# Fitting a nanobody to a cyanobacterial SH3b domain

How do you grip a surface that mixes grease with positive charge? Our target, an SH3b domain-containing protein from Cyanophyceae, offers short strands and loops where valines sit among arginines and lysines. A binder has to cover the nonpolar parts without stranding those charges.

Here is the target: MMLFAALPLILLPASVKAEVAVQDSQGNYYRNETNVHATRSSRYGTGSLWRVVVGKLNCRQEPSMDSQVKRTYVAGDLLEVQIYRGGSDEVFINPKDKNGKPWMPVRNGNSSEKTCYVRANSRFISPVIK

And here is our starting nanobody: EVQLVESGGGQVETGGSLRLSCQASGSISKIVFYAWFRQRPGKEREFVATILAKDGSSTYGSSVKGRFTISRDNAKSTVYLQMNSLKPEDTAVYYCYAFDGIDPSWGQGTQVTVSS

The predicted pose of the binder on its target:
């Protein structure tokens, strides 16, 4: 009498692939992928490239207008933006402040600068789409 | 791609005015923003002004705010920098800049000299 044992189904973790960022009707970005990435990797994977479109852009320690300014960027600056959490395990979703405005974690492109947050809106920053 | 040509530079007395022009040509429909930068003698290139293509929102460097105005004439594909109340420290090469979502483009620069 042959006994058929069910083989256990081994579920391997699937890689998460972020969708390319799209602004909403108010110009806000809640996701950060572009098709153009920085060459440097971090524990969160490679970041996408974005360009500052406003004369001065404050980058803050927390995603809030009340938070300490860590650095100020200028128009034309090329920034690296975090796409993922936990080494590409999850897509990073831009947190909102008290006024419902999203903020993205950035650093200067090709730089070892520590992360800070900028307003994630088309009035301030534009994706490099190449 | 995008070509930018500046004009309108020259020599002017302290307190005078000049208007710079930047003629844009090529694939200009996708431009996100235009800007003016300047390079003063012995200094790094610095931000002067921006204008967003979609709504004309403008920002300025602190040393020029209130004296300079960036504007755009879509029909002529031209960006302007109106410079009023000029000071000797405004002496620089002024560069037009555009970003189309892919690559920045720069003009060749135009010299502005403000004499005492």
């Amino acid at each position: 009498m042959m006994l058929f044992a069910a083989l256990p189904l081994i579920l391997l973790p699937a890689s998460v692939k972020a969708e390319v960022a799209v602004q909403d009707s108010q110009g806000n970005y809640y996701r950060n992928e572009t098709n153009v990435h920085a060459t440097r990797s971090s524990r969160y994977g490679t970041g996408s490239l974005w360009r500052v479109v406003v004369g001065k852009l404050n980058c803050r320690q927390e995603p809030s207008m009340d938070s300490q300014v860590k650095r100020t960027y200028v128009a034309g600056d090329l920034l690296e933006v975090q796409i993922y959490r936990g080494g590409s395990d999850e897509v990073f979703i831009n947190p909102k402040d008290k006024n419902g405005k999203p903020w993205m974690p950035v650093r200067n492109g090709n730089s070892s600068e520590k992360t800070c947050y900028v307003r994630a809106n088309s009035r301030f920053i534009s994706p490099v789409i190449k | 791609e995008v070509q930018l040509v500046e004009s309108g530079g020259g020599q002017v007395e302290t307190g005078g005015s000049l208007r710079l022009s930047c003629q844009a040509s090529g694939s200009i429909s996708k431009i996100v923003f235009y800007a003016w930068f300047r390079q003063r003698p012995g200094k790094e290139r610095e931000f002067v002004a921006t204008i967003l293509a979609k709504d004309g929102s403008s920002t300025y460097g602190s040393s020029v705010k209130g004296r300079f105005t960036i504007s755009r004439d879509n029909a002529k594909s031209t960006v302007y920098l109106q410079m009023n109340s000029l000071k000797p420290e405004d002496t620089a090469v002024y560069y037009c800049y555009a970003f189309d979502g892919i690559d920045p483009s720069w003009g060749q620069g135009t010299q502005v000299t403000v004499s005492s």

Numbering runs sequentially along each chain, with no antibody scheme. Every structure and outcome we will see is computed, and none is measured at the bench.

At the outset, the binder's Phe33 in CDR1 and Leu52 in CDR2 rest against target Val53. Binder Thr59 touches target Val54 and hydrogen-bonds to the backbone of Gly55, while framework Phe47 covers target Gly55 and Ala75. CDR3 reaches the target's Arg51 and its tail, Val128 to Lys130. We compare each variant with the best design so far, which we call the template.

## L52T/F99W

L52T/F99W is predicted to be very harmful. In the template, binder Leu52 meets target Val53, and Phe99 in CDR3 lies against target Arg51 and Val128. The variant has no reliable placement, so we cannot read its contacts. Threonine offers less nonpolar surface and tryptophan needs more room; either could be responsible.

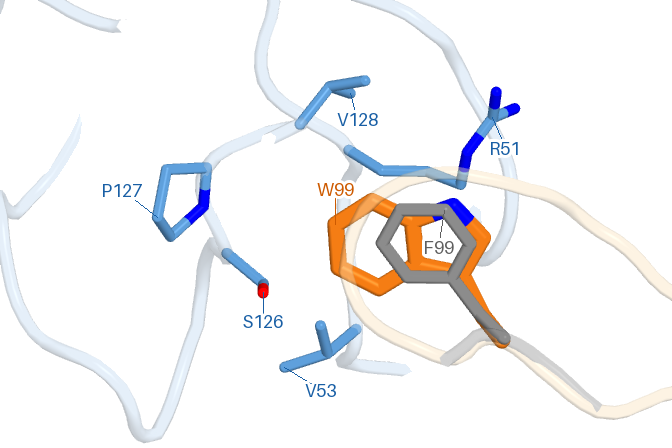
F99W overlaid on the template's pose near target Arg51 and Val128, with the old side chain gray, the new one orange and target residues blue. Dashes in these pictures mark polar contacts in a single prediction; some don't hold up in repeat predictions, and the text doesn't count them.

## F99Q/G101M

With F99Q/G101M, predicted affinity decreases sharply, and the binding geometry becomes uncertain. Glutamine replaces the ring beside target Arg51 and Val128 with a polar amide. Binder Gly101 pairs backbone to backbone with target Ile129, and a methionine might crowd that close approach.

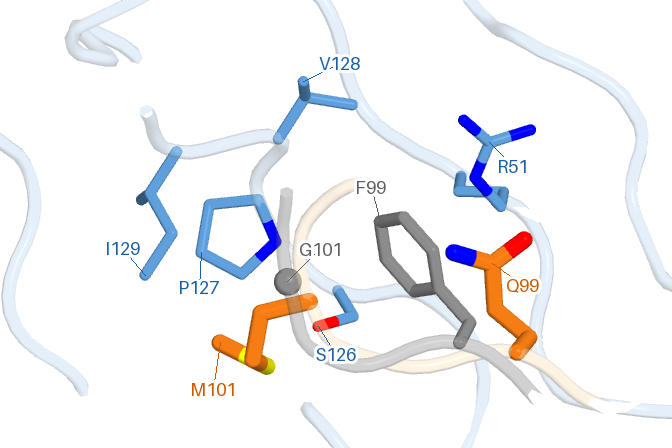
G101M and F99Q beside target Arg51, Val128 and Ile129.

## F33L/D55Y

F33L/D55Y brings a large predicted loss, again without a trustworthy complex. Leucine is hydrophobic, but lacks the flat face that binder Phe33 offers target Val53. Asp55 in CDR2 has no persistent contact in this template, though we cannot assume that trading its charge for a ring costs nothing.

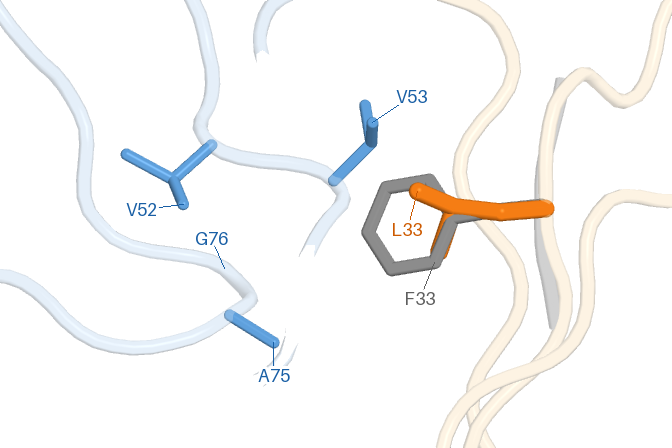
F33L superimposed on the template's pose, near target Val53 and Ala75.

## F33W/G101F

F33W/G101F is predicted to impair binding severely. Both mutations add bulk to the binder, one at target Val53 and the other at the backbone pairing with Ile129. Crowding is plausible, but no dependable structure emerges to confirm it.

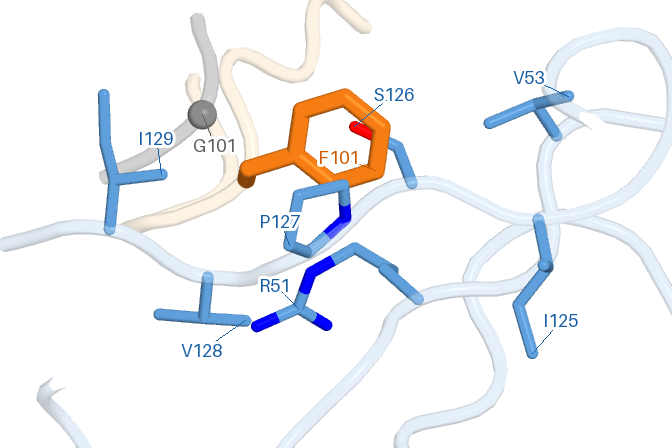
G101F placed in the template's pose beside target Pro127, Val128 and Ile129.

## F99L/G101R

For F99L/G101R, the predicted effect is strongly negative, and the nanobody finds no convincing orientation. Leucine removes the aromatic face next to target Arg51. Arginine puts a long cation in place of the binder's glycine, near target Lys130, so both size and repulsion may work against it.

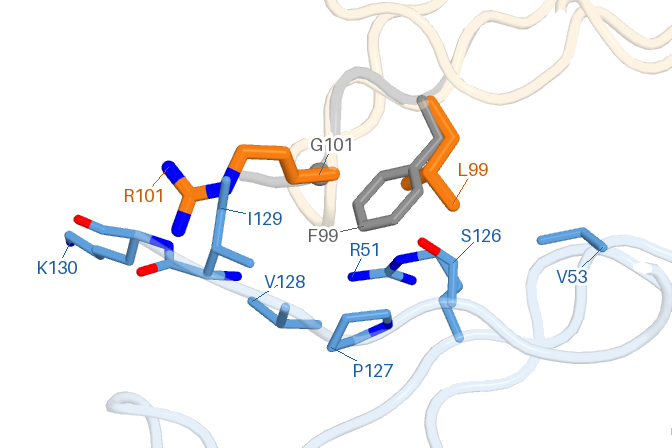
G101R and F99L overlaid on the template's pose, with target Arg51, Ile129 and Lys130.

## F99W/P104E

F99W/P104E is predicted to improve binding greatly. Binder Trp99 keeps the contacts with target Arg51 and Val128 and extends to Ser126. Also in CDR3, Glu104 leans on Arg51 as the proline did, but adds a salt bridge. The arginine now has both a broad ring and a countercharge beside it.

We cannot divide the credit. Still, tryptophan evidently can fit, which casts suspicion on L52T in our first variant. Both mutations enter the template.

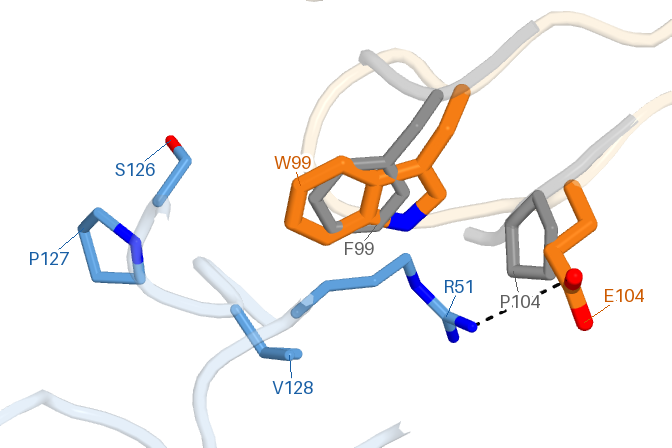
F99W and P104E with target Arg51, Ser126 and Val128.

## V32S/W99Y

Predicted affinity decreases steeply with V32S/W99Y, and the complex is no longer well defined. Binder Val32 in CDR1 only grazes target Val53 and Ser126, whereas Trp99 spans Arg51, Ser126 and Val128. Tyrosine may cover that patch less well, or serine may unsettle CDR1.

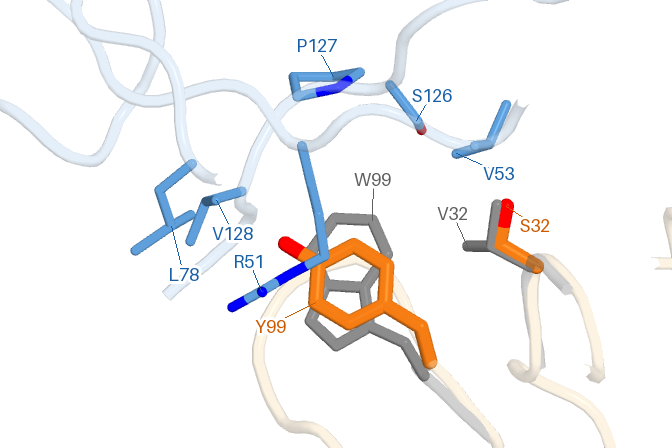
W99Y and V32S superimposed on the template's pose near target Arg51, Val53 and Ser126.

## G101S/I102F

G101S/I102F gives a large predicted loss. Binder Ser101 preserves the backbone bond to target Ile129 and adds a side-chain contact there. Phe102 touches both Ile129 and Lys130, where isoleucine touches only Lys130. These contacts do not explain the loss, and they remind us that touching more need not mean fitting better.

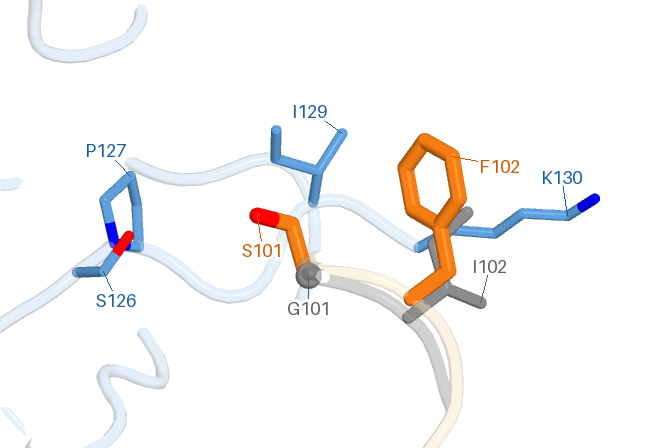
G101S and I102F beside target Ile129 and Lys130.

## T50V/T59V

T50V/T59V is predicted to be very harmful, leaving no credible docked arrangement. Each CDR2 mutation swaps a hydroxyl for a methyl, with little change in shape. Binder Thr50 only brushes target Val53 to Gly55, but Thr59 hydrogen-bonds to the Gly55 backbone. Valine's side chain cannot do that, which is a likely part of the cost.

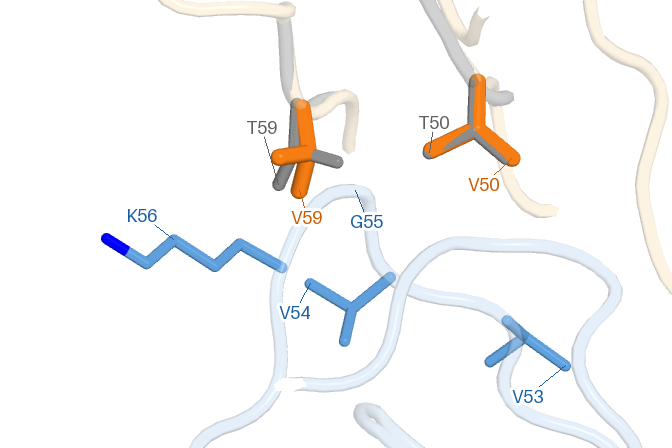
T59V and T50V set into the template's pose along target Val53 to Lys56.

## K30R/S57F

K30R/S57F is predicted to be helpful. Position 30 in CDR1 makes no lasting target contact as either lysine or arginine. In CDR2, Ser57 makes none either, but Phe57 reaches target Arg123, and aromatic faces suit arginine's flat, charged end. Elsewhere, binder Trp99 gains target Val53 while Phe47 loses Ala75.

The new ring is the likelier source of the gain, although it is not tested alone. We carry both mutations forward.

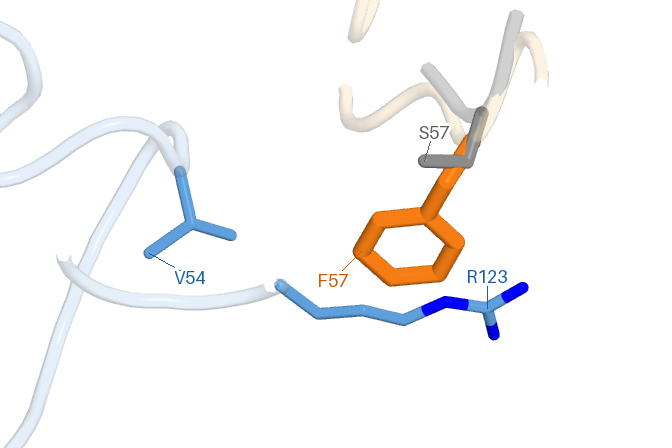
S57F with target Val54 and Arg123.

## F33Y/F57H

The predicted effect of F33Y/F57H is strongly negative. Binder Tyr33 still meets target Val53 and adds a hydrogen bond to the Gly76 backbone. His57 stays against target Arg123 and hydrogen-bonds to it. The contacts alone do not account for the result; perhaps the new bonds fail to repay the cost of taking polar groups out of water.

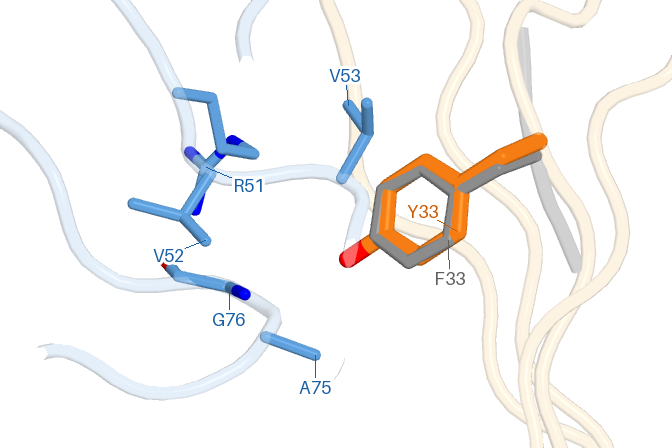
F33Y near target Val53, Ala75 and Gly76.

## F33V/F57S

F33V/F57S is predicted to impair binding badly, and its placement is unreliable. The binder gives up the rings facing target Val53 and Arg123. Earlier templates dock with Ser57, so suspicion falls mainly on valine, which may be too short to replace Phe33.

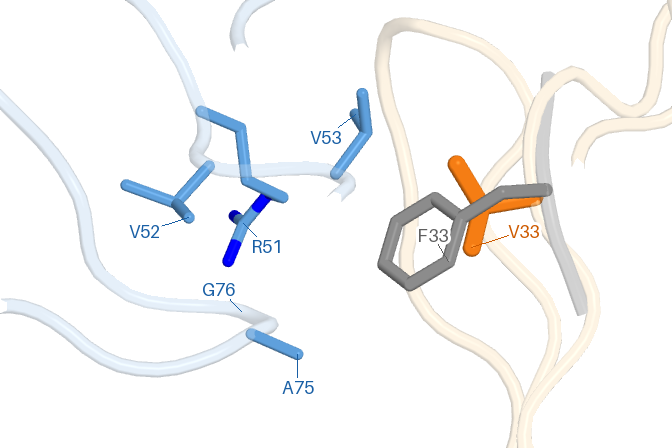
F33V overlaid on the template's pose near target Val53 and Gly76.

## W99P/I102M

W99P/I102M is predicted to be harmless, with affinity about level, yet the interface rearranges. Binder Trp99 covers target Arg51, Val53 and Ser126 to Val128; proline retains only Arg51. Met102 leaves target Lys130 for a hydrophobic patch of Val36, Leu49, Leu78 and Val128.

The binder also loses Gly101's backbone bond and Glu104's packing against Arg51. In exchange, its Val32 settles against target Ser126, and its Tyr97 touches Gly76 and hydrogen-bonds to Arg51. The new contacts appear to offset the old, and the template stays as it is.

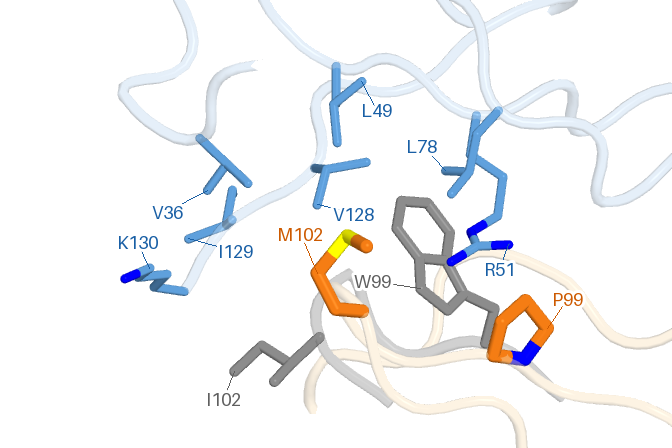
W99P and I102M with target Val36, Leu49, Arg51, Leu78 and Val128.

## F33N/T59N

With F33N/T59N we see a large predicted loss and no settled binding mode. Asparagine at binder position 33 offers target Val53 a polar amide in place of a ring. At position 59 it can still form hydrogen bonds, but may lack threonine's geometry for meeting both target Val54 and the Gly55 backbone.

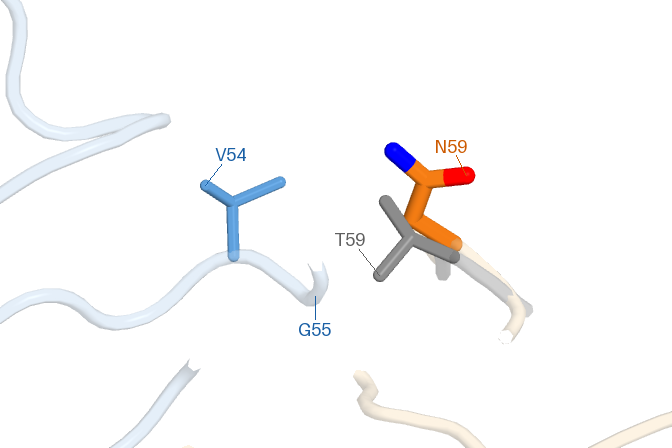
T59N beside target Val54 and Gly55.

## L52Y/D55A

Predicted affinity decreases heavily for L52Y/D55A, whose position on the target is unresolved. In the current template, binder Leu52 touches target Val53 and Arg123, and Asp55 now forms a salt bridge with Arg123. Alanine cannot supply that charge, and tyrosine may be too large for leucine's place.

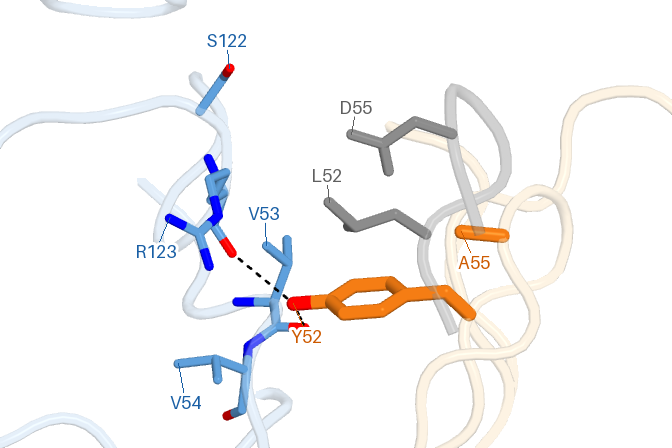
L52Y and D55A near target Val53 and Arg123.

## V32T/I102V

V32T/I102V is predicted to be very harmful. Binder Val102 keeps isoleucine's contact with target Lys130. Thr32 still skims target Ser126 but no longer Val53, and binder Trp99 also loses Val53. Looser packing around that valine may contribute, though such small changes do not fully explain so large an effect.

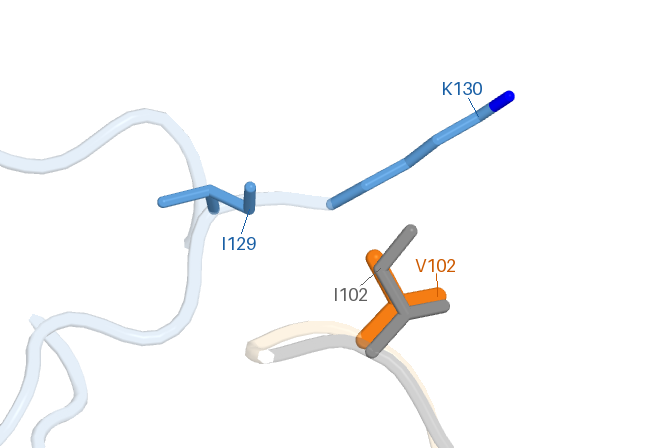
I102V beside target Ile129 and Lys130.

## K30R/S57F/F99W/P104E

Our best design overall carries K30R/S57F/F99W/P104E. Its modelled interface is confident, and it shows a large predicted gain over the start.

Here is its sequence: EVQLVESGGGQVETGGSLRLSCQASGSISRIVFYAWFRQRPGKEREFVATILAKDGFSTYGSSVKGRFTISRDNAKSTVYLQMNSLKPEDTAVYYCYAWDGIDESWGQGTQVTVSS

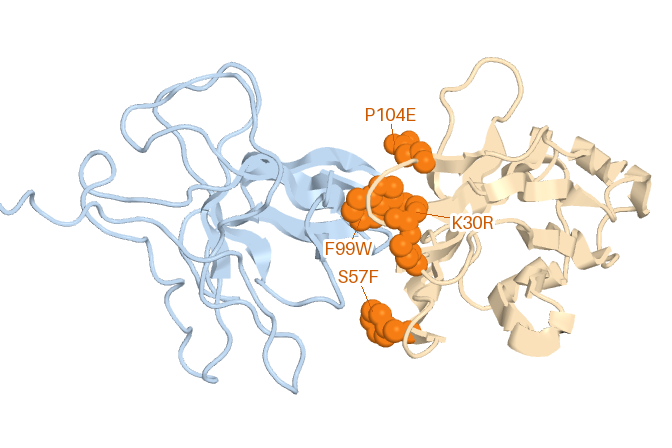
The whole final complex, with the target pale blue, the binder pale orange and side chains that differ from the start as orange spheres.

So what does this target want? The predictions favor giving its exposed arginines both an aromatic ring and a carboxylate. The binder's Trp99 and Glu104 do this for target Arg51, and Phe57 and Asp55 do it for Arg123. For target Val53, they favor nonpolar cover from binder Phe33, Leu52 and Trp99.

They also favor keeping the backbone contacts, with threonine at binder position 59 for target Gly55 and glycine at 101 for Ile129, followed by isoleucine at 102 against Lys130. Proline at 99 with methionine at 102 offers an alternative of about equal predicted affinity.

What should we avoid? Every variant that replaces binder Val32, Phe33, Leu52, Thr59 or Gly101 shows a large predicted loss, although each carries a second mutation that may share the blame. The predictions favor leaving those positions alone, even when a replacement promises an extra hydrogen bond or more contact.